Minibinder design against a Spirochaetales stress responsive protein

The target was a stress responsive protein from Spirochaetales, possibly a single domain of it.

Target sequence: MISHNVFFELKNDSEEAVSKLISECHKYLKPIEGIIYFIAGSMHEEHDRDVNVRDYHVATHVTFRNQEAHDKYQIHPLHNEFAERNKDNWKSVRVFDWLPDYNC

Starting binder, 90 residues: HNNSYSRAELKALLDAAIAEFRPILERFVKARIAAGKDTEDQIFEAAKAAGEKRFQEFKDEYLKNSPQYAAEIHRDFMVRLDLDFEKLMQ

The two are predicted to dock like this:
């Protein structure tokens, strides 16, 4: 399993733009094969401790079966269309990939 | 009567749901392997769809009054489904 987490900081950060990007994640990214679990959402603005990262607006979480599923996702036509449609509004994109530790 | 379950109670209910679902998943996956018409990726997507349906039943029964746990429990169910699936594909 691979945990793939992406944090989008937007140029236009209106509520409408945030909601649209989340909707685009569900439309273009969620249907891609090899995903165990998918969720997208907005930054939780009420969490403002010093250690909280707050310089983003939308996050996606994707858990992939394996490395092959991740690699196919990255080159998938829907993934490319998602990026092409939305990249003009991205101020920054940060990716945190990690390996879940399950002892089952 | 709508029950409000604690996180610990929901984890226990999830354990029971997975134990009940596991033999159903095994029969489903083994039948598709034996039919020989599907790739491993296609079998996974079918197993995932069956698992999502089972999770929706769990959500409707146990998560109505504890919606704050829905995302965590959903993820836990789907991860355990994949662990079981991967064992079947070995």
């Amino acid at each position: 399993m691979i945990s793939h987490n992406v944090f989008f900081e937007l140029k236009n950060d209106s509520e409408e733009a945030v909601s649209k990007l989340i909707s685009e994640c569900h439309k273009y990214l969620k249907p891609i094969e090899g995903i165990i679990y998918f969720i997208a959402g907005s930054m939780h603005e009420e969490h403002d401790r010093d250690v909280n990262v707050r310089d983003y607006h939308v996050a996606t979480h994707v858990t992939f079966r394996n490395q092959e599923a991740h690699d196919k996702y990255q080159i998938h036509p829907l993934h490319n269309e998602f990026a092409e449609r939305n990249k003009d509004n991205w101020k920054s994109v940060r990716v945190f990939d990690w390996l879940p530790d399950y002892n089952c | 009567h709508n029950n409000s379950y604690s996180r610990a109670e929901l984890k226990a209910l999830l354990d029971a749901a997975i134990a009940e679902f596991r033999p159903i998943l095994e029969r489903f996956v083994k039948a598709r392997i034996a039919a020989g018409k599907d790739t491993e990726d296609q079998i996974f997507e079918a197993a995932k769809a069956a698992g999502e349906k089972r999770f929706q039943e769990f959500k409707d029964e146990y998560l109505k009054n504890s919606p704050q746990y829905a995302a965590e429990i959903h993820r836990d169910f789907m991860v355990r489904l994949d662990l079981d699936f991967e064992k079947l594909m070995q």

The target's site combined strand residues (Ile36, Tyr37, Ile39, His61, Thr63), loop residues (Met1, Glu33, Gly34, Ile35, Arg65, Tyr102) and the helical Glu68 and Lys72. The binder faced it with helix 2 (contact positions 40 to 48) and helix 3 (71 to 86). All structures and binding outcomes here were computed, and none was tested by experiment. Each step made swaps in the best binder so far, called the parent.

1. M78V+E86M changed helix 3, where Met78 lay against target Ile36 and Glu86 formed a salt bridge with target Arg65. After these swaps, the binder was predicted to hold the target far more loosely than the parent did. No reliable bound structure emerged, and the starting design remained the parent. Shortening a hydrophobic side chain and removing a charge pair could each have contributed.

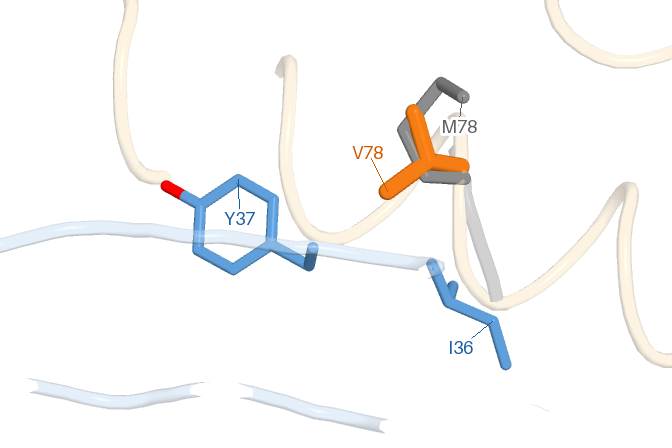
M78V beside target Ile36 and Tyr37, with the old side chain gray, the new one orange and target residues blue. Each close-up shows one of several predicted models, with close polar atoms joined by dashes; the text counts only contacts that most of the models share.

2. R75K+D82Y replaced Arg75, which rested on target Tyr37, and Asp82, which touched target Met1 and Ile36 and paired with Arg65. Compared with the parent, this produced tighter predicted binding, and both swaps were carried forward. Lys75 still rested on Tyr37. Tyr82 packed against all three of the aspartate's partners and hydrogen bonded to the backbone of Arg65. The salt bridges from binder positions 82 and 86 disappeared, so an aromatic ring may have suited this partly hydrophobic patch better than a charge, though neither swap was tested alone.

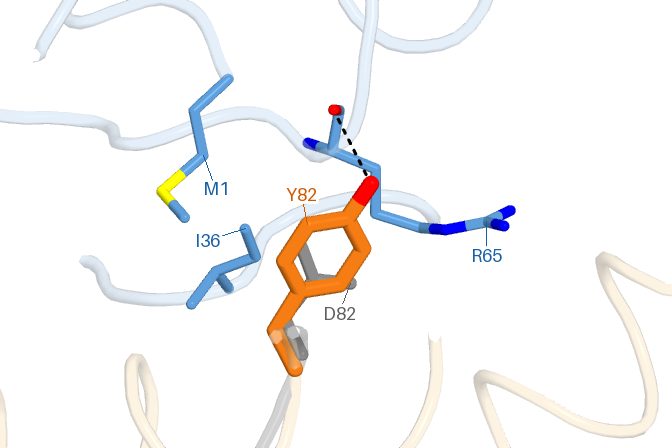
D82Y with target Met1, Ile36 and Arg65.

3. E45K+K48D reversed two charges on helix 2. Glu45 had touched target Glu33 and hydrogen bonded to the Gly34 backbone, while Lys48 bonded to the backbone of target Ile35. With both installed, the design was predicted to be a far inferior binder, and its placement became uncertain. The swaps exchanged hydrogen-bond acceptor and donor roles, probably mismatching the target's backbone.

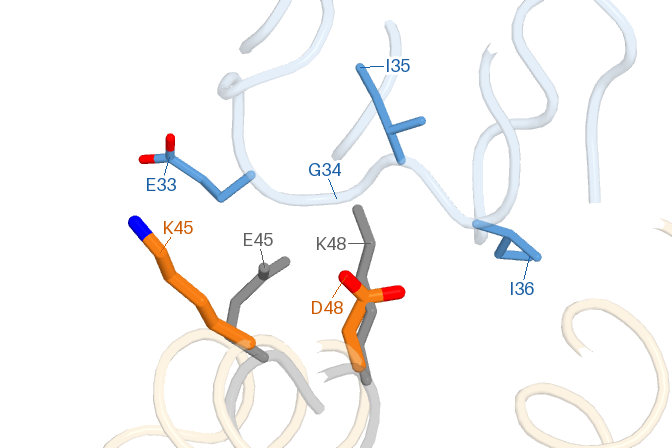
E45K+K48D near target Glu33, Gly34, Ile35 and Ile36.

4. E40F+E45Y+H74I altered Glu40, a salt-bridge partner of target Arg65, Glu45 at target Glu33 and Gly34, and His74 against target Tyr37. The swaps greatly weakened predicted binding. The model gave no dependable complex, so the cause was unclear, but two interface carboxylates had given way to bulky, uncharged rings.

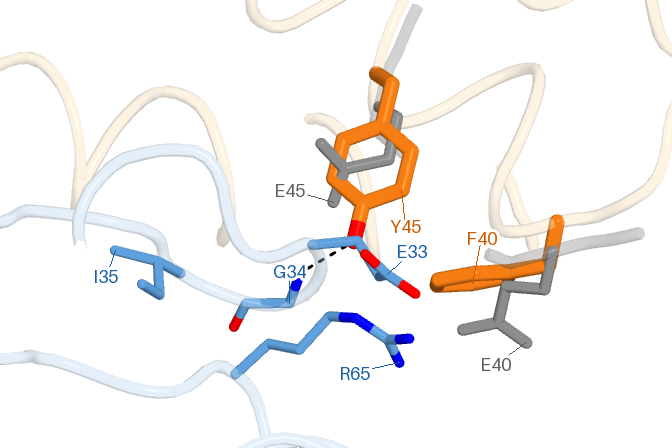
E45Y+E40F near target Glu33, Gly34, Ile35 and Arg65.

5. K48M+Y82E replaced Lys48, bonded to the target's Ile35 backbone, and Tyr82, which covered target Met1, Ile36 and Arg65. The change seemed to hurt predicted binding severely, leaving no trustworthy pose. Methionine could not supply the lysine's hydrogen bond, and glutamate lacked the ring's broad surface, although it might in principle have paired with Arg65.

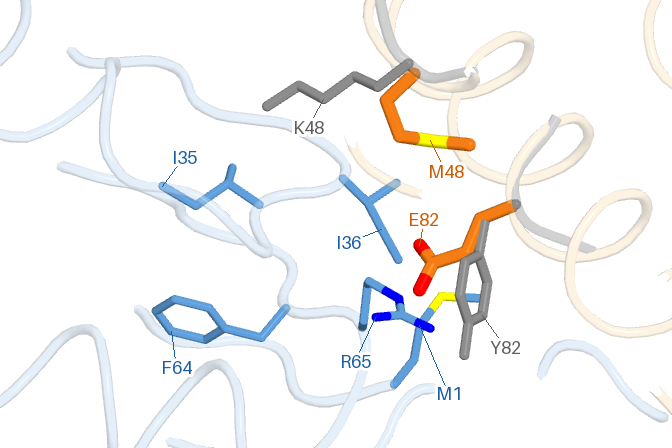
Y82E+K48M laid onto the earlier design's pose, near target Met1, Ile35, Ile36 and Arg65.

6. K75M+L83D+F85L changed three helix 3 residues: Lys75 on target Tyr37, Leu83 on target Met1, and Phe85, which only grazed target Arg65. The parent was predicted to remain the better binder by a wide margin. The variant could not be placed with confidence. A charged aspartate beside hydrophobic Met1 was one plausible cost among the three swaps.

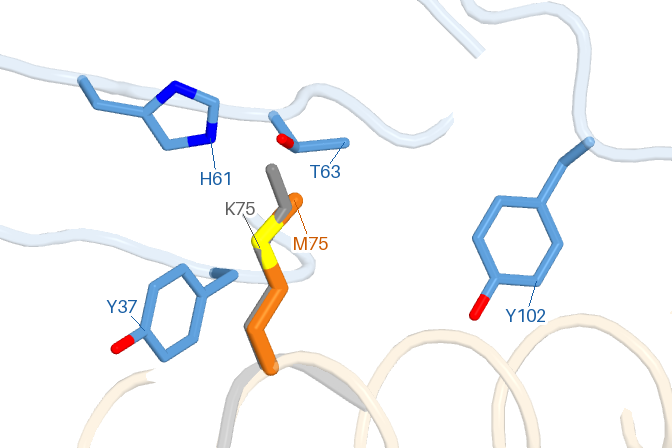
K75M with target Tyr37, His61, Thr63 and Tyr102.

7. D41N+E45D made two conservative swaps. Asp41 had bridged target Arg65 and Lys72 while lying near the like-charged Glu68, and Glu45 had reached the target's Gly34 backbone. Afterwards, the modelled hold on the target was much looser than the parent's, with no settled binding mode. Asparagine gave up the charge needed for both salt bridges, and aspartate may have been too short to reach Gly34.

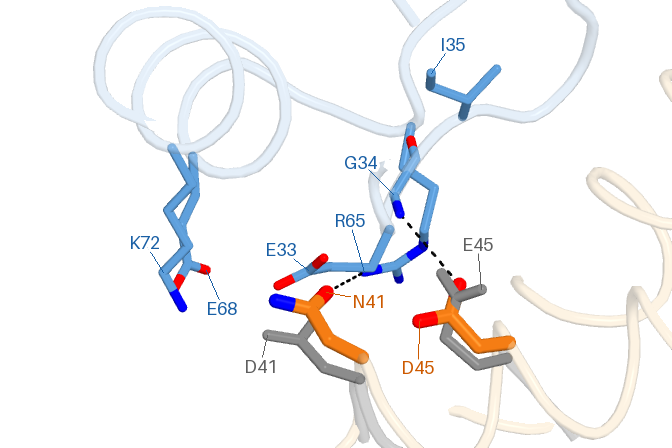
D41N+E45D near target Gly34, Arg65, Glu68 and Lys72.

8. F44V+E45H replaced Phe44, which packed against target Gly34, Ile35, Ile36 and Arg65, and its neighbour Glu45, bonded to Gly34. Set against the parent, the pair gave far looser computed binding and no credible complex. Valine was probably too small to span the ring's four partners, but the loss of the glutamate could also have been responsible.

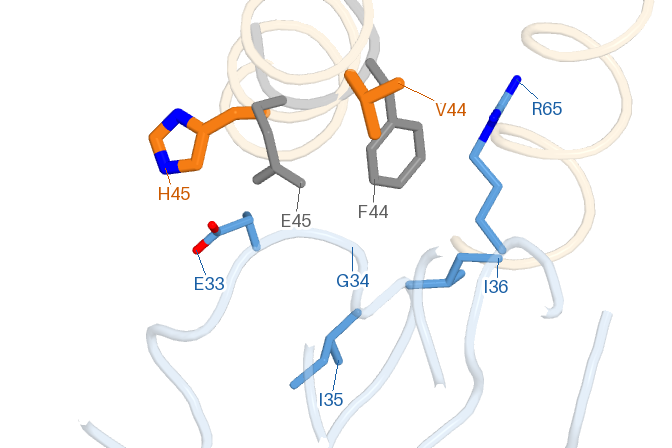
F44V+E45H near target Glu33, Gly34, Ile35, Ile36 and Arg65.

9. F44L+K75E changed the same four-way contact at Phe44, along with Lys75 against target Tyr37. With these in place, the binder proved far inferior in the prediction. Leu44 touched only target Arg65. Glu75 kept Tyr37, packed against target His61 and hydrogen bonded to His61 and Thr63. Binder Glu86 also regained its salt bridge, and binder Asp41 no longer lay near target Glu68. These apparent gains did not rescue the design, suggesting that the lost packing on target Gly34 to Ile36 mattered more.

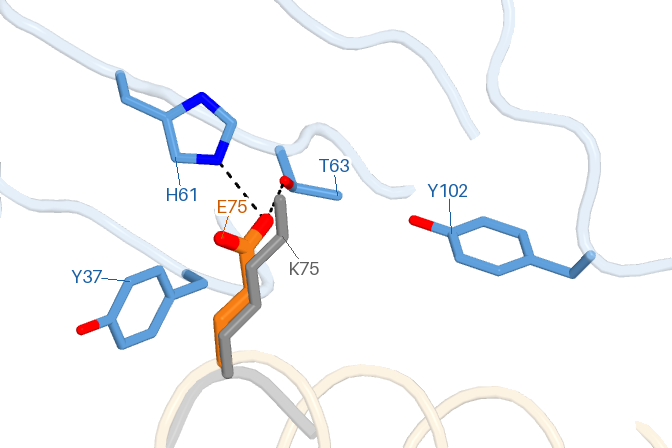
K75E with target Tyr37, His61, Thr63 and Tyr102.

10. F44Q+H74L+M78L swapped Phe44, on the target's Gly34 to Ile36 stretch and Arg65, His74 on target Tyr37, and Met78 on target Ile36. The combination sharply weakened modelled binding, and no pose was well supported. Polar glutamine was probably a poor substitute for a ring lying against two isoleucines, though the leucines may have added to the cost.

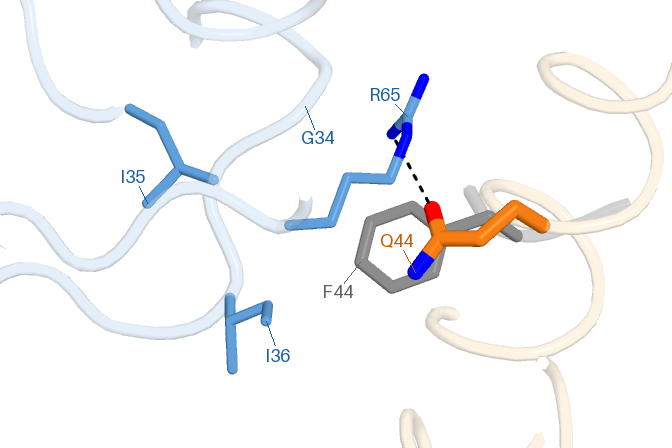
F44Q with target Gly34, Ile35, Ile36 and Arg65.

11. E45S+Y82D+L83I altered Glu45 at target Glu33 and Gly34, Tyr82 over target Met1, Ile36 and Arg65, and Leu83 on Met1. The change appeared to do major harm to predicted binding. The bound arrangement was unresolved. Asp82 had been compatible with a pose in the starting design, so the short Ser45 or the branched Ile83 probably contributed.

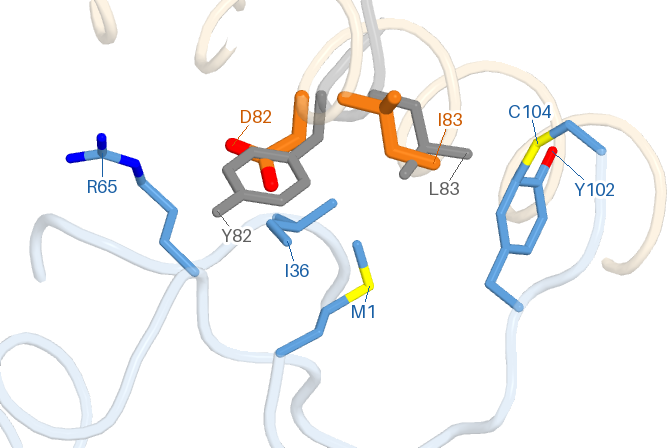
Y82D+L83I near target Met1, Ile36, Arg65, Tyr102 and Cys104.

12. E45Q+Y82R replaced Glu45 and Tyr82, which hydrogen bonded to the target backbone at Gly34 and Arg65 respectively. The parent was expected to stay far ahead as a binder. No convincing complex was found. Glutamine kept the glutamate's length without its charge, while Arg82 would have brought a positive charge next to target Arg65, a likely source of repulsion.

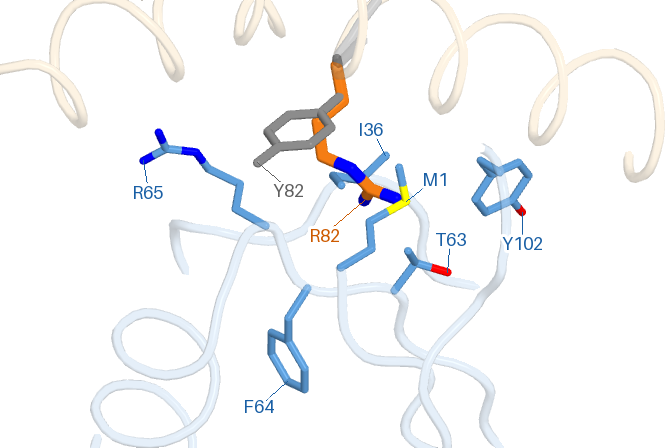
Y82R laid onto the earlier design's pose, near target Met1, Ile36, Arg65 and Tyr102.

13. F28L+A71S+V79I changed Phe28 in helix 1, which had no stable target contact, Ala71, linked to target Tyr37 by a backbone hydrogen bond, and Val79, against target Met1 and Tyr102. After these swaps, the binder was predicted to hold on more tightly, and it became the parent. Leu28 stayed clear of the target, while Ser71 and Ile79 kept their predecessors' partners. Isoleucine's extra carbon may have filled the space better, but the unchanged contacts left the gain unexplained.

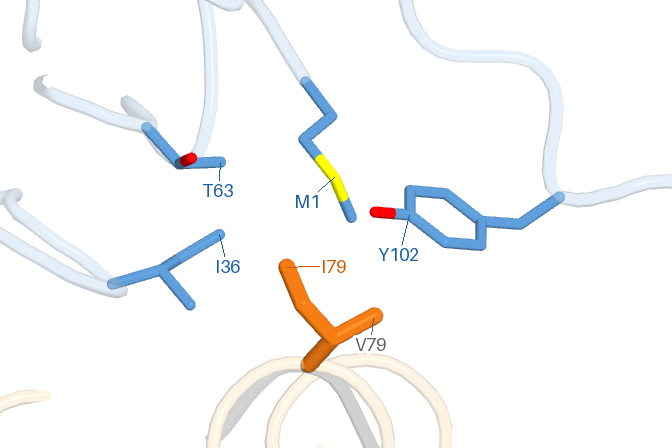
V79I with target Met1, Ile36, Thr63 and Tyr102.

14. F44Y+E45K+L83N replaced Phe44 and Glu45, which together covered target Glu33 to Ile36, and Leu83, by then resting on target Tyr102. Relative to the parent, the result was much looser predicted binding. Tyr44 retained only target Arg65, Lys45 made no lasting contact, and Asn83 merely brushed target Met1 and Cys104. Binder Met78 also left target Ile36. Helix 2 had apparently lost much of its grip on the Glu33 to Ile36 stretch.

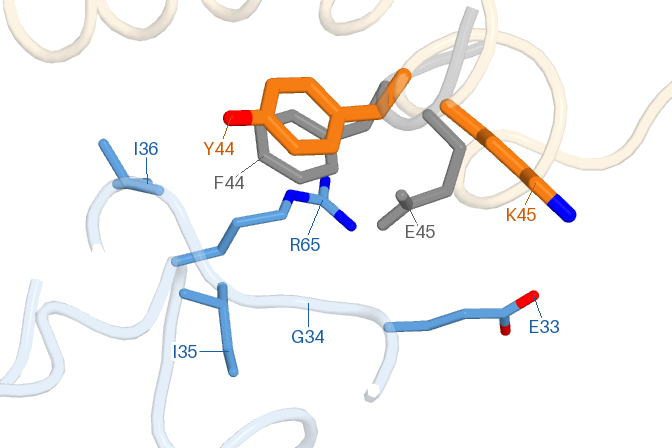
F44Y+E45K near target Glu33, Gly34, Ile35, Ile36 and Arg65.

15. K59E+L81A changed Lys59 in helix 2 and Leu81 in helix 3, neither in steady contact with the target. With both installed, the design was predicted to be a superior binder and became the parent. The new residues also stayed off the interface, but binder Glu40 gained packing against target Arg65 while binder Met78 lost its contact with target Ile36. The effect was presumably indirect, perhaps a shift in how the helices sat.

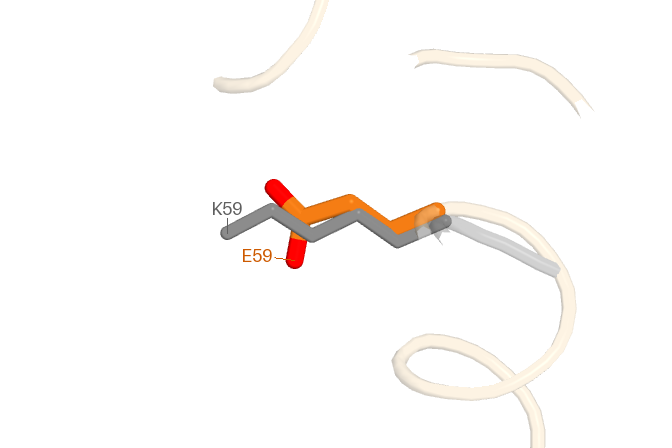
K59E, with no target residue close enough to be drawn.

16. F44Y+E45R+I79A altered Phe44 and Glu45 along target Glu33 to Ile36, and Ile79 against target Met1 and Tyr102. The swaps greatly weakened computed binding and left the pose undetermined. Tyrosine and a positive residue again occupied positions 44 and 45, as in step 14, and alanine probably left a gap under helix 3.

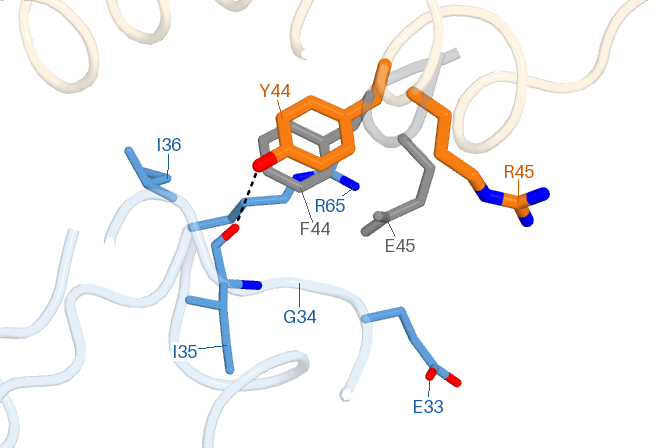
F44Y+E45R near target Glu33, Gly34, Ile35, Ile36 and Arg65.

17. E40W+L83W put tryptophans in place of Glu40, which packed and paired with target Arg65, and Leu83, on target Tyr102. The change seemed to hurt predicted binding. Trp40 touched Arg65 without a salt bridge, and Trp83 reached target Met1 as well as Tyr102. Binder Phe44 lost contact with Arg65 and binder Tyr82 lost its hydrogen bond there, although binder Asp41 no longer sat near target Glu68. The added bulk may have disturbed the arrangement around Arg65.

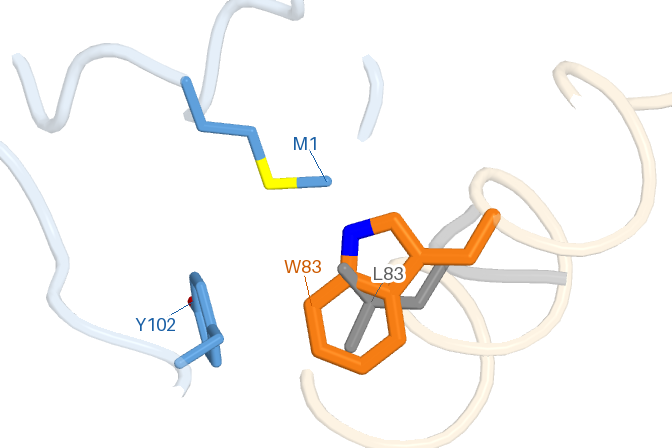
L83W with target Met1 and Tyr102.

18. K48I+I79V replaced Lys48, which packed against target Ile35 and bonded to its backbone, and Ile79, on target Met1 and Tyr102. The parent was predicted to remain the better binder. Ile48 only skimmed target Ile35 and Ile36, while Val79 kept both partners. The missing hydrogen bond was a likely cost, possibly with looser packing from the smaller valine.

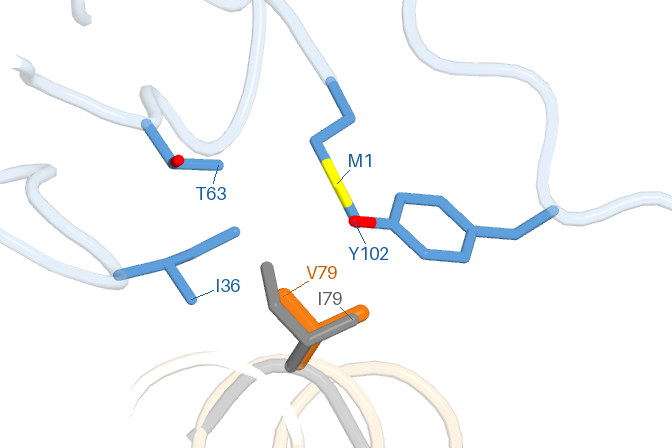
I79V with target Met1, Ile36, Thr63 and Tyr102.

The best design came from step 15 and carried F28L+K59E+A71S+R75K+V79I+L81A+D82Y. It was predicted to bind far better than the start, with a confidently modelled interface that again included the salt bridge from binder Glu86 to target Arg65.

Final sequence: HNNSYSRAELKALLDAAIAEFRPILERLVKARIAAGKDTEDQIFEAAKAAGEKRFQEFEDEYLKNSPQYASEIHKDFMIRAYLDFEKLMQ

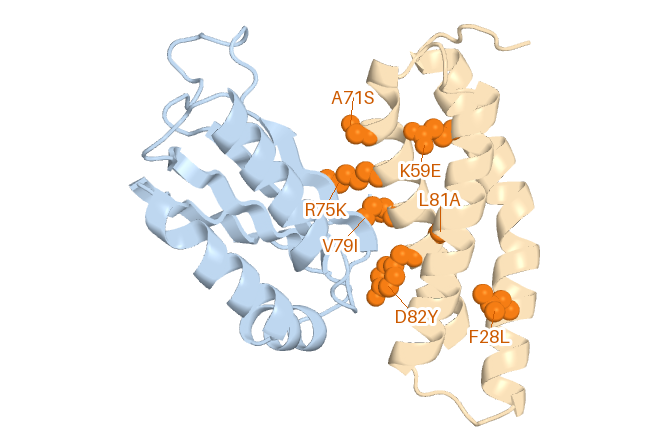
The final complex, with the target pale blue, the binder pale orange and side chains that differ from the start as orange spheres.

On helix 2, the predictions favored acidic Glu40 and Asp41 facing target Arg65, with Asp41 also reaching target Lys72. They favored Phe44 across target Gly34 to Ile36, flanked by Glu45 and Lys48 as hydrogen-bond partners for that stretch's backbone. On helix 3, they favored Tyr82 over target Met1, Ile36 and Arg65, with hydrophobic Ile79 and Leu83 toward target Tyr102. Ser71, His74 and Lys75 lined target Tyr37, and Glu86 added another charge pair at Arg65.

The predictions disfavored every design that replaced binder Phe44, Glu45 or Lys48, even conservatively, as well as those with a charged residue in place of Tyr82, a polar one at 83, or tryptophans at 40 and 83. Because swaps always came in groups, these preferences were inferred from combinations and were not established for any single position.